Nanobody design against ribosome-binding factor A

The target is ribosome-binding factor A from Carboxydothermus hydrogenoformans.

Target sequence: MRVLASHKHERTAQAIKEAVAAIISREVKDPRLGFVSVTKVDLARDLSQAKIYISVYGSEEDKKNSFIALNSAKGFIKGELASRVRLRIMPELYFVEDPSIEYGARIMEILEGLKKEAGENESES

Starting nanobody, numbered sequentially along the chain: QVQLVESGGGVVQTGDSLMLSCTVSGHISGIRVYGWFRQTPRKQREFVAAINRGSPSTIYGNSVKGRFTVSRDNAKNMVYLRMNSLKPEDTAVYFCAVSEEGSTGGLSADEFDYWGQGTQVTVSS

The two are predicted to dock like this:
Amino acid sequence: MRVLASHKHERTAQAIKEAVAAIISREVKDPRLGFVSVTKVDLARDLSQAKIYISVYGSEEDKKNSFIALNSAKGFIKGELASRVRLRIMPELYFVEDPSIEYGARIMEILEGLKKEAGENESES
Amino acid sequence: QVQLVESGGGVVQTGDSLMLSCTVSGHISGIRVYGWFRQTPRKQREFVAAINRGSPSTIYGNSVKGRFTVSRDNAKNMVYLRMNSLKPEDTAVYFCAVSEEGSTGGLSADEFDYWGQGTQVTVSS
């Protein structure tokens, strides 16, 4: 309806995406969780729900186990999200498979290799 | 608090195979990912492979995919890198590393918390 509401809505969705990705990476400690990426957040206009699109590297079993882990951690993720993103209401989170990632997975692997080859390392002390 | 010791490096010929081992000890309960990196004098540290501690999920750098296999033995707290079809370009110091971060984001050296001292692999033509 309003262009200004659309821009704020998009910024909120992006903030949720970034926060959820960090929480999954650093705070979710379920051993069933594989190598995953948060690719997109689709936030309802009324903030009632957020679809968190997940790409999982590996087999169908890796995917199954990763979604079990994410759904088991949903309450924890919501709690951490509340402390990191200012929201008037906390949306219900739905973790969904990103159907488009299989088409782009080969390209992502190439880009990751180029990034790693050019990247900095700082582990020595 | 966590110690890593690599072994199995050496001098081999192009086309040979070699297996590296890494013993992980100390306070390992928070560890989520085992990784292998390599360093040459002319390039920055390059990601080689990673494996989840709690699942069979693996990921490989593009330069080694199809030739290298990462595996682990959780009962012995050991991580392995089997390197097949070695090329002179694989000549490097290989580092074992561990991360307390699980499933998303980077597999860059920045994301790994503890590092071994490295083992030299030299592949002659």

All structures here are computed, and the binding outcomes drawn from them are predictions, not measurements.

The first mutant, with tyrosine in place of the binder's Ser57 and glutamine in place of its Leu107, is predicted to be a poorer binder than the starting design. Both original residues rest against target Phe35, and Ser57, in CDR2, also hydrogen-bonds to target Asp62. The mutant cannot be placed reliably. Added bulk or added polarity beside the aromatic ring could be responsible, and the starting design remains the incumbent.

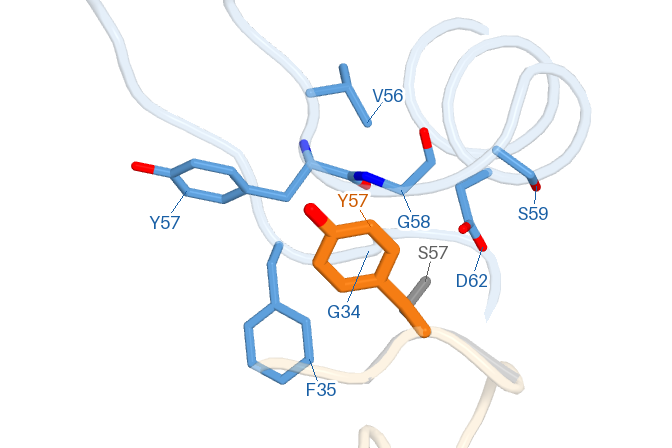
Tyrosine in place of Ser57, overlaid on the earlier pose near target Phe35 and Asp62, with the old side chain gray, the new one orange and target residues blue. Throughout, dashed lines are the polar contacts of just the one model drawn; the description keeps to bonds found in a majority of the models.

Phenylalanine in place of Ala50 with asparagine in place of Gly54, both in CDR2, is predicted to benefit binding. Ala50 sits against target Phe35, which Phe50 only grazes, while Asn54 brushes the target loop from Lys29 to Pro31. The binder shifts: its framework Asn62 gains packing and a backbone hydrogen bond with target Glu112, and its Thr104 stops packing on target Val36. The gain may come from this repositioning, since the new side chains touch so little. This mutant becomes the incumbent.

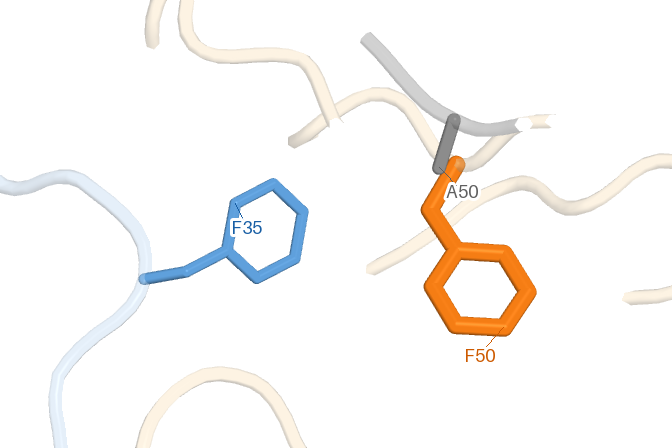
Phenylalanine in place of Ala50, with target Phe35.

The CDR3 mutant with lysine in place of Ser103 and valine in place of Ser108 should bind far less avidly than the incumbent. Ser103 lies in light contact with target Ser25, Gly34, Val36 and Ser37, and Ser108 skims target Leu111. No dependable complex emerges, perhaps because a long, charged lysine has no room so near the target backbone.

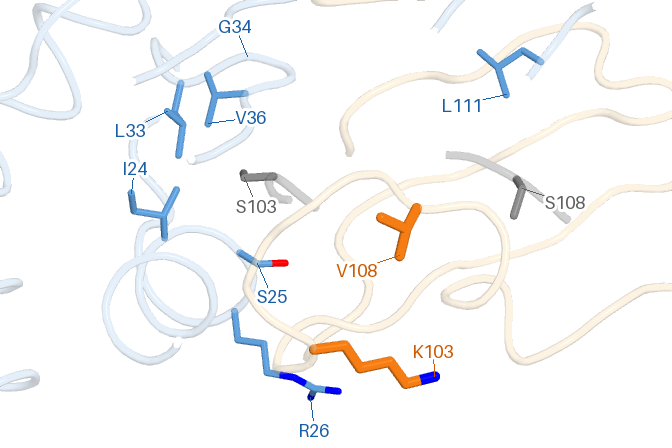
Lysine in place of Ser103 and valine in place of Ser108, overlaid on the earlier pose near target Ser25, Val36 and Leu111.

For leucine in place of Glu100 and isoleucine in place of Gly102, both in CDR3, the model expects binding to rise sharply. Leu100 gives up a salt bridge to target Arg26 and makes only glancing contact. Ile102 keeps glycine's backbone hydrogen bond to target Ser25, adds further hydrogen bonding there, and packs against target Ser25 and Leu33. Binder Ser29 and Asn52 gain hydrogen bonds to target Lys29 and Leu33, and the backbone bond from binder Thr104 moves from target Val36 to Ser37. Filling the space beside glycine is a plausible explanation, though neither mutation is tested alone. Both pass into the new incumbent.

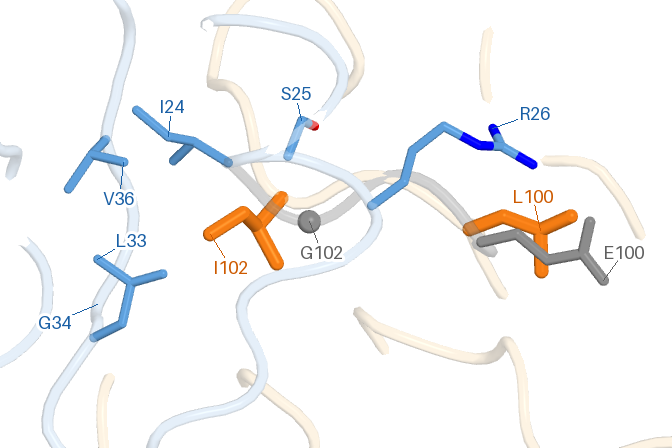
Isoleucine in place of Gly102 and leucine in place of Glu100, with target Ser25, Arg26 and Leu33.

With threonine in place of Val33 and asparagine in place of Leu107, predicted affinity falls far below the incumbent's. The original residues, from CDR1 and CDR3, both press on target Phe35, and the mutant finds no settled position. Polar groups are probably poor partners for this ring.

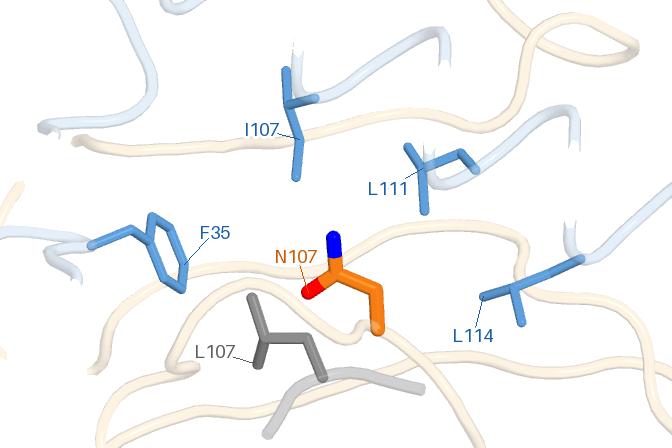
Asparagine in place of Leu107, with target Phe35, Ile107 and Leu111.

The mutant with glycine in place of both Phe50 and Ser55 behaves as a weaker binder in the model. In the incumbent, Phe50 now packs against target Leu111, while Ser55 lies on target Pro31 and hydrogen-bonds to the backbone of target Leu33. The glycines keep only faint contacts. The binder shifts, bringing its Ile102 against target Gly34 and Phe35, but framework Phe47 and Asn62 lose their packing on target Leu111 and Glu112. Those losses apparently outweigh the gains.

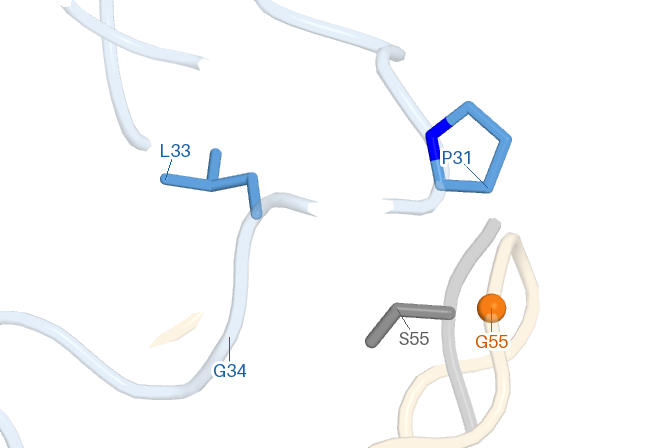
Glycine in place of Ser55, with target Pro31, Leu33 and Gly34.

Asparagine in place of Ser108 with tyrosine in place of Phe112 is predicted to be very harmful to binding. The mutant yields no trustworthy complex, yet neither CDR3 position touches the target consistently in the incumbent. The contacts do not explain this result.

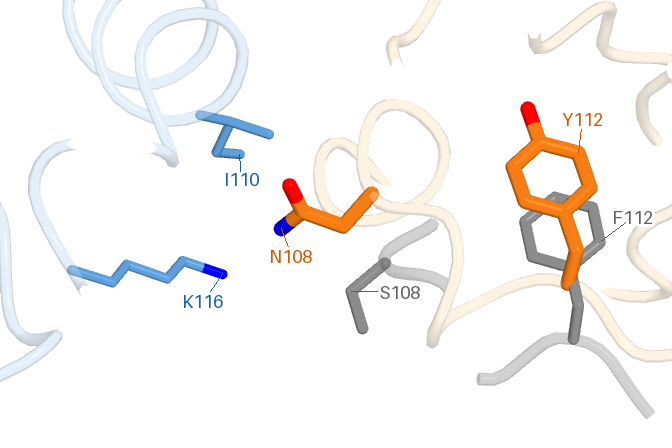
Asparagine in place of Ser108 and tyrosine in place of Phe112, with target Ile110 and Lys116.

The mutant with asparagine in place of Arg32 and valine in place of Ile59 should bind much less avidly than the incumbent. Arg32, in CDR1, hydrogen-bonds to the backbone of target Ser25, Arg26 and Val28, where a helix gives way to a loop, and lies against target Lys29. Ile59, in CDR2, packs on target Phe35 and Tyr57. The mutant's placement is uncertain, and both shorter side chains may fail to reach their partners.

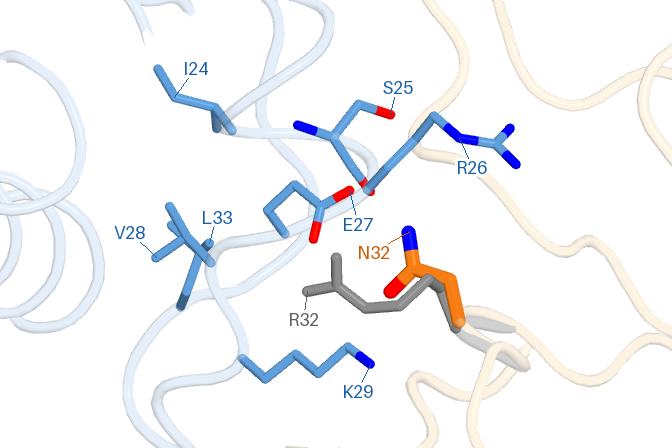
Asparagine in place of Arg32, overlaid on the earlier pose near target Ser25, Arg26, Val28 and Lys29.

For leucine in place of Ser57 and alanine in place of Thr104, the model expects binding to drop steeply. Ser57 adjoins target Phe35, while Thr104 hydrogen-bonds to target Ser37 and packs on target Ile107. No reliable arrangement is found. Leucine may crowd the ring, as tyrosine may have done earlier, and alanine offers little to pack with.

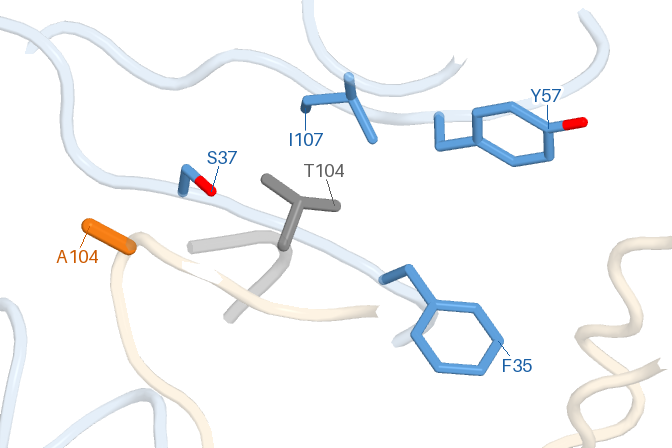
Alanine in place of Thr104, overlaid on the earlier pose near target Phe35, Ser37 and Ile107.

With asparagine in place of Ser55 and arginine in place of Ile59, computed affinity is greatly reduced. The mutant has no well-defined position on the target. Arginine would bring a charge against target Phe35 and Tyr57, and asparagine may not fit where serine meets target Pro31 and Leu33.

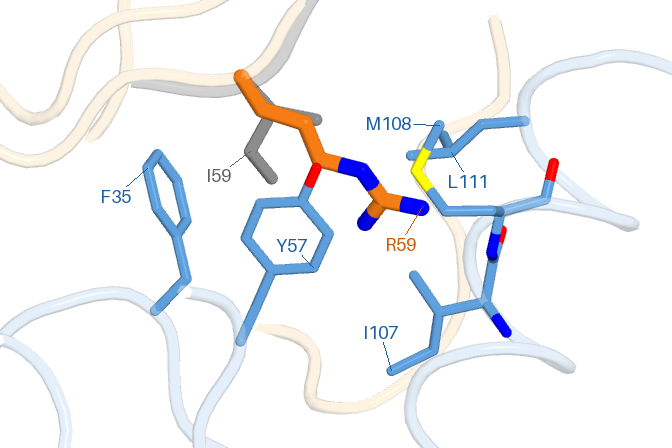
Arginine in place of Ile59, overlaid on the earlier pose near target Phe35, Tyr57 and Leu111.

The mutant with leucine in place of both Ile51 and Glu101 is modelled as a severely compromised binder. Position 51, in CDR2, only grazes target Phe35 with either residue. Leu101, in CDR3, still packs on target Arg26 but cannot form glutamate's salt bridge. Backbone hydrogen bonds from binder Ser29, Asn62 and Ser103 also disappear, suggesting that this charge pair helps hold the wider interface in register.

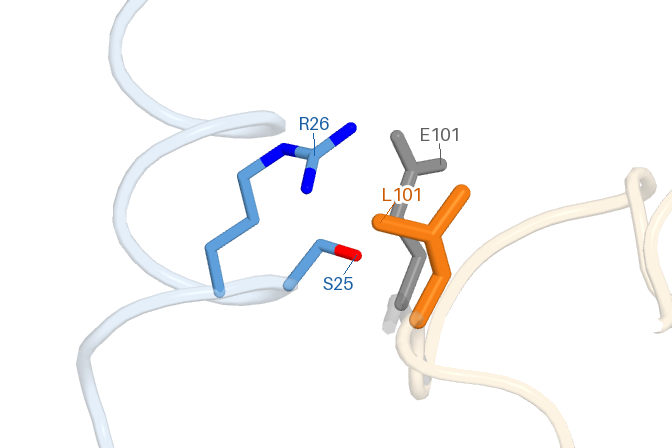
Leucine in place of Glu101, with target Ser25 and Arg26.

Tyrosine in place of Arg32 with glutamate in place of Leu100 is predicted to damage binding badly. The complex is too uncertain to read. Leu100 has little contact to lose and glutamate occupies that position in earlier designs, so suspicion falls on tyrosine, which cannot reproduce arginine's hydrogen bonding to the target backbone.

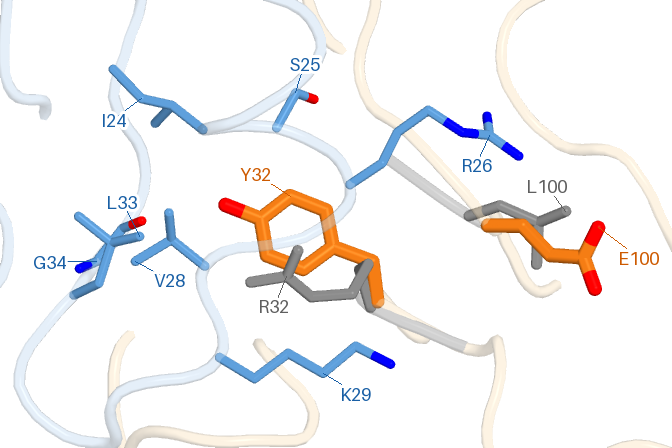
Tyrosine in place of Arg32 and glutamate in place of Leu100, overlaid on the earlier pose near target Ser25, Arg26 and Val28.

The mutant with isoleucine in place of Asn52 and methionine in place of Leu107 should bind far more weakly than the incumbent. Both original residues touch target Phe35, and Asn52, in CDR2, also hydrogen-bonds to the backbone of target Leu33. The mutant does not dock convincingly. Isoleucine's side chain cannot make that bond, and methionine, though nonpolar, may fit the ring less well than leucine.

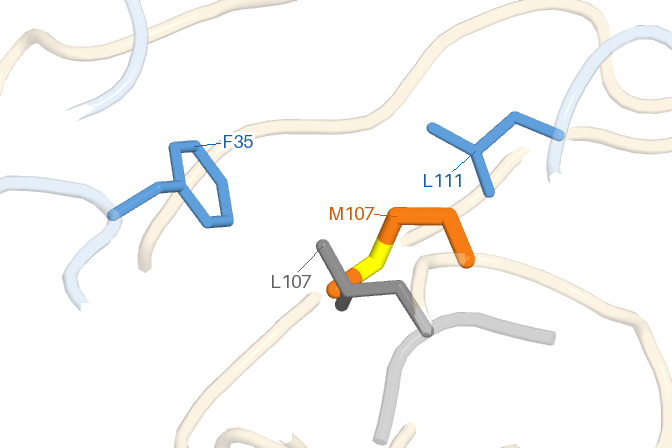
Methionine in place of Leu107, overlaid on the earlier pose near target Phe35 and Leu111.

For arginine in place of Ile59 and alanine in place of Leu100, the model expects a large fall in binding. Again no credible complex forms. Arginine fares as badly here as beside the Ser55 mutation, which suggests, without isolating the cause, that target Phe35 and Tyr57 suit it poorly.

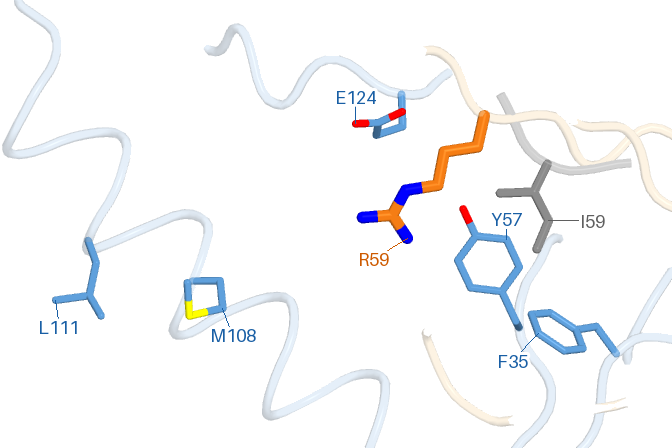
Arginine in place of Ile59, with target Phe35, Tyr57 and Leu111.

With glutamate in place of Leu100 and leucine in place of Ile102, predicted affinity decreases relative to the incumbent. Glu100 regains its salt bridge to target Arg26, and Leu102 makes the same contacts as isoleucine. However, binder Asn62 lets go of target Glu112, and binder Thr104 loses its backbone bond to target Ser37. The restored salt bridge appears not to compensate.

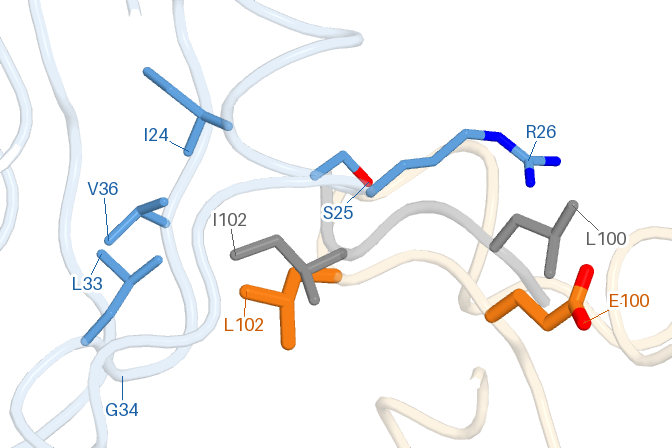
Leucine in place of Ile102 and glutamate in place of Leu100, with target Ser25, Arg26 and Leu33.

The mutant with asparagine in place of Ser55 and phenylalanine in place of Ile59 behaves as a much poorer binder in the model. Its position on the target is unresolved. Phenylalanine is nonpolar but may be too bulky beside target Phe35 and Tyr57, or Asn55 may again disturb the contact with target Pro31 and Leu33.

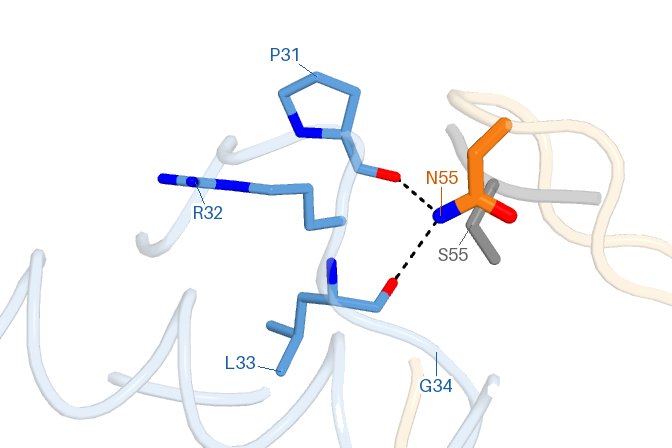
Asparagine in place of Ser55, with target Pro31, Leu33 and Gly34.

Tyrosine in place of Asn54 with isoleucine in place of Thr104 is predicted to improve binding. Tyr54 packs on target Lys29, as asparagine does in the incumbent. Ile104 loses threonine's side-chain hydrogen bond to target Ser37 but keeps the backbone one, and extends its packing from target Ile107 to Phe35 and Leu111. Binder Arg32 gains packing on target Arg26, while binder Asn62 loses its packing on target Glu112. Fuller hydrophobic contact at 104 is the likelier cause, although tyrosine may contribute. This mutant becomes the incumbent.

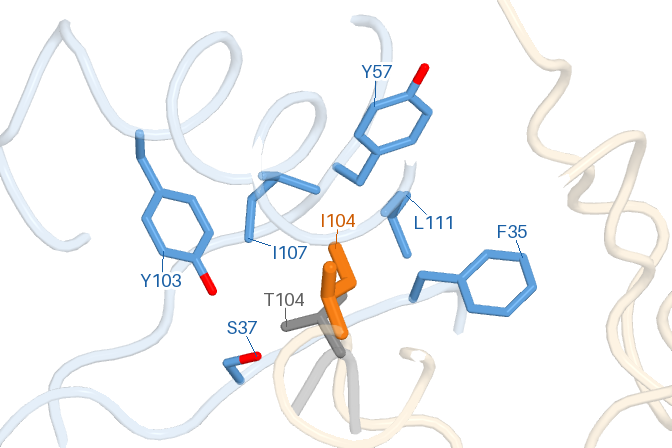
Isoleucine in place of Thr104, with target Phe35, Ser37, Ile107 and Leu111.

The best design carries Phe50, Tyr54, Leu100, Ile102 and Ile104. Its modelled interface is confident, and it is predicted to bind far better than the starting nanobody.

Final sequence: QVQLVESGGGVVQTGDSLMLSCTVSGHISGIRVYGWFRQTPRKQREFVAFINRYSPSTIYGNSVKGRFTVSRDNAKNMVYLRMNSLKPEDTAVYFCAVSLEISIGGLSADEFDYWGQGTQVTVSS

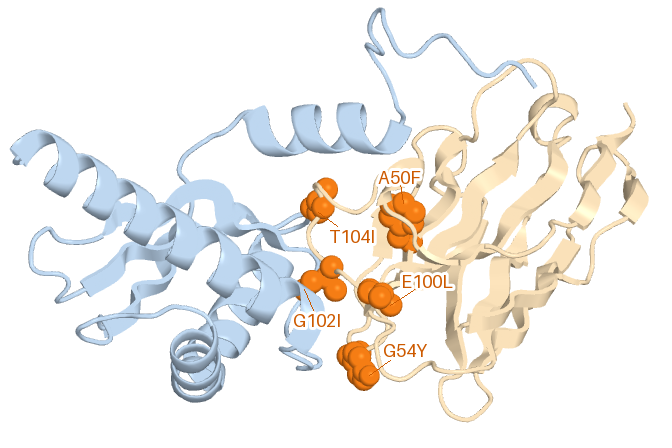
The final complex, with the target pale blue, the binder pale orange and side chains that differ from the start shown as orange spheres.

The predictions favor a binder that surrounds target Phe35 with closely fitted nonpolar side chains: Val33, Ile59, Ile104 and Leu107, with Asn52 and a small Ser57 alongside. Binder Phe47 and Phe50 extend that packing onto the target helix at Leu111, and Ile102 fills the space by target Ser25 and Leu33. The favored polar anchors are binder Arg32 on the backbone of target Ser25, Arg26 and Val28, binder Asn52 and Ser55 on the backbone of target Leu33, and binder Glu101 paired with target Arg26. A further acid at binder position 100 appears unnecessary. Since every mutant carries a pair of mutations, these preferences are inferences. The predictions argue against polar or charged replacements for the nonpolar residues around target Phe35, extra bulk at binder positions 57 and 103, and removal of the polar anchors.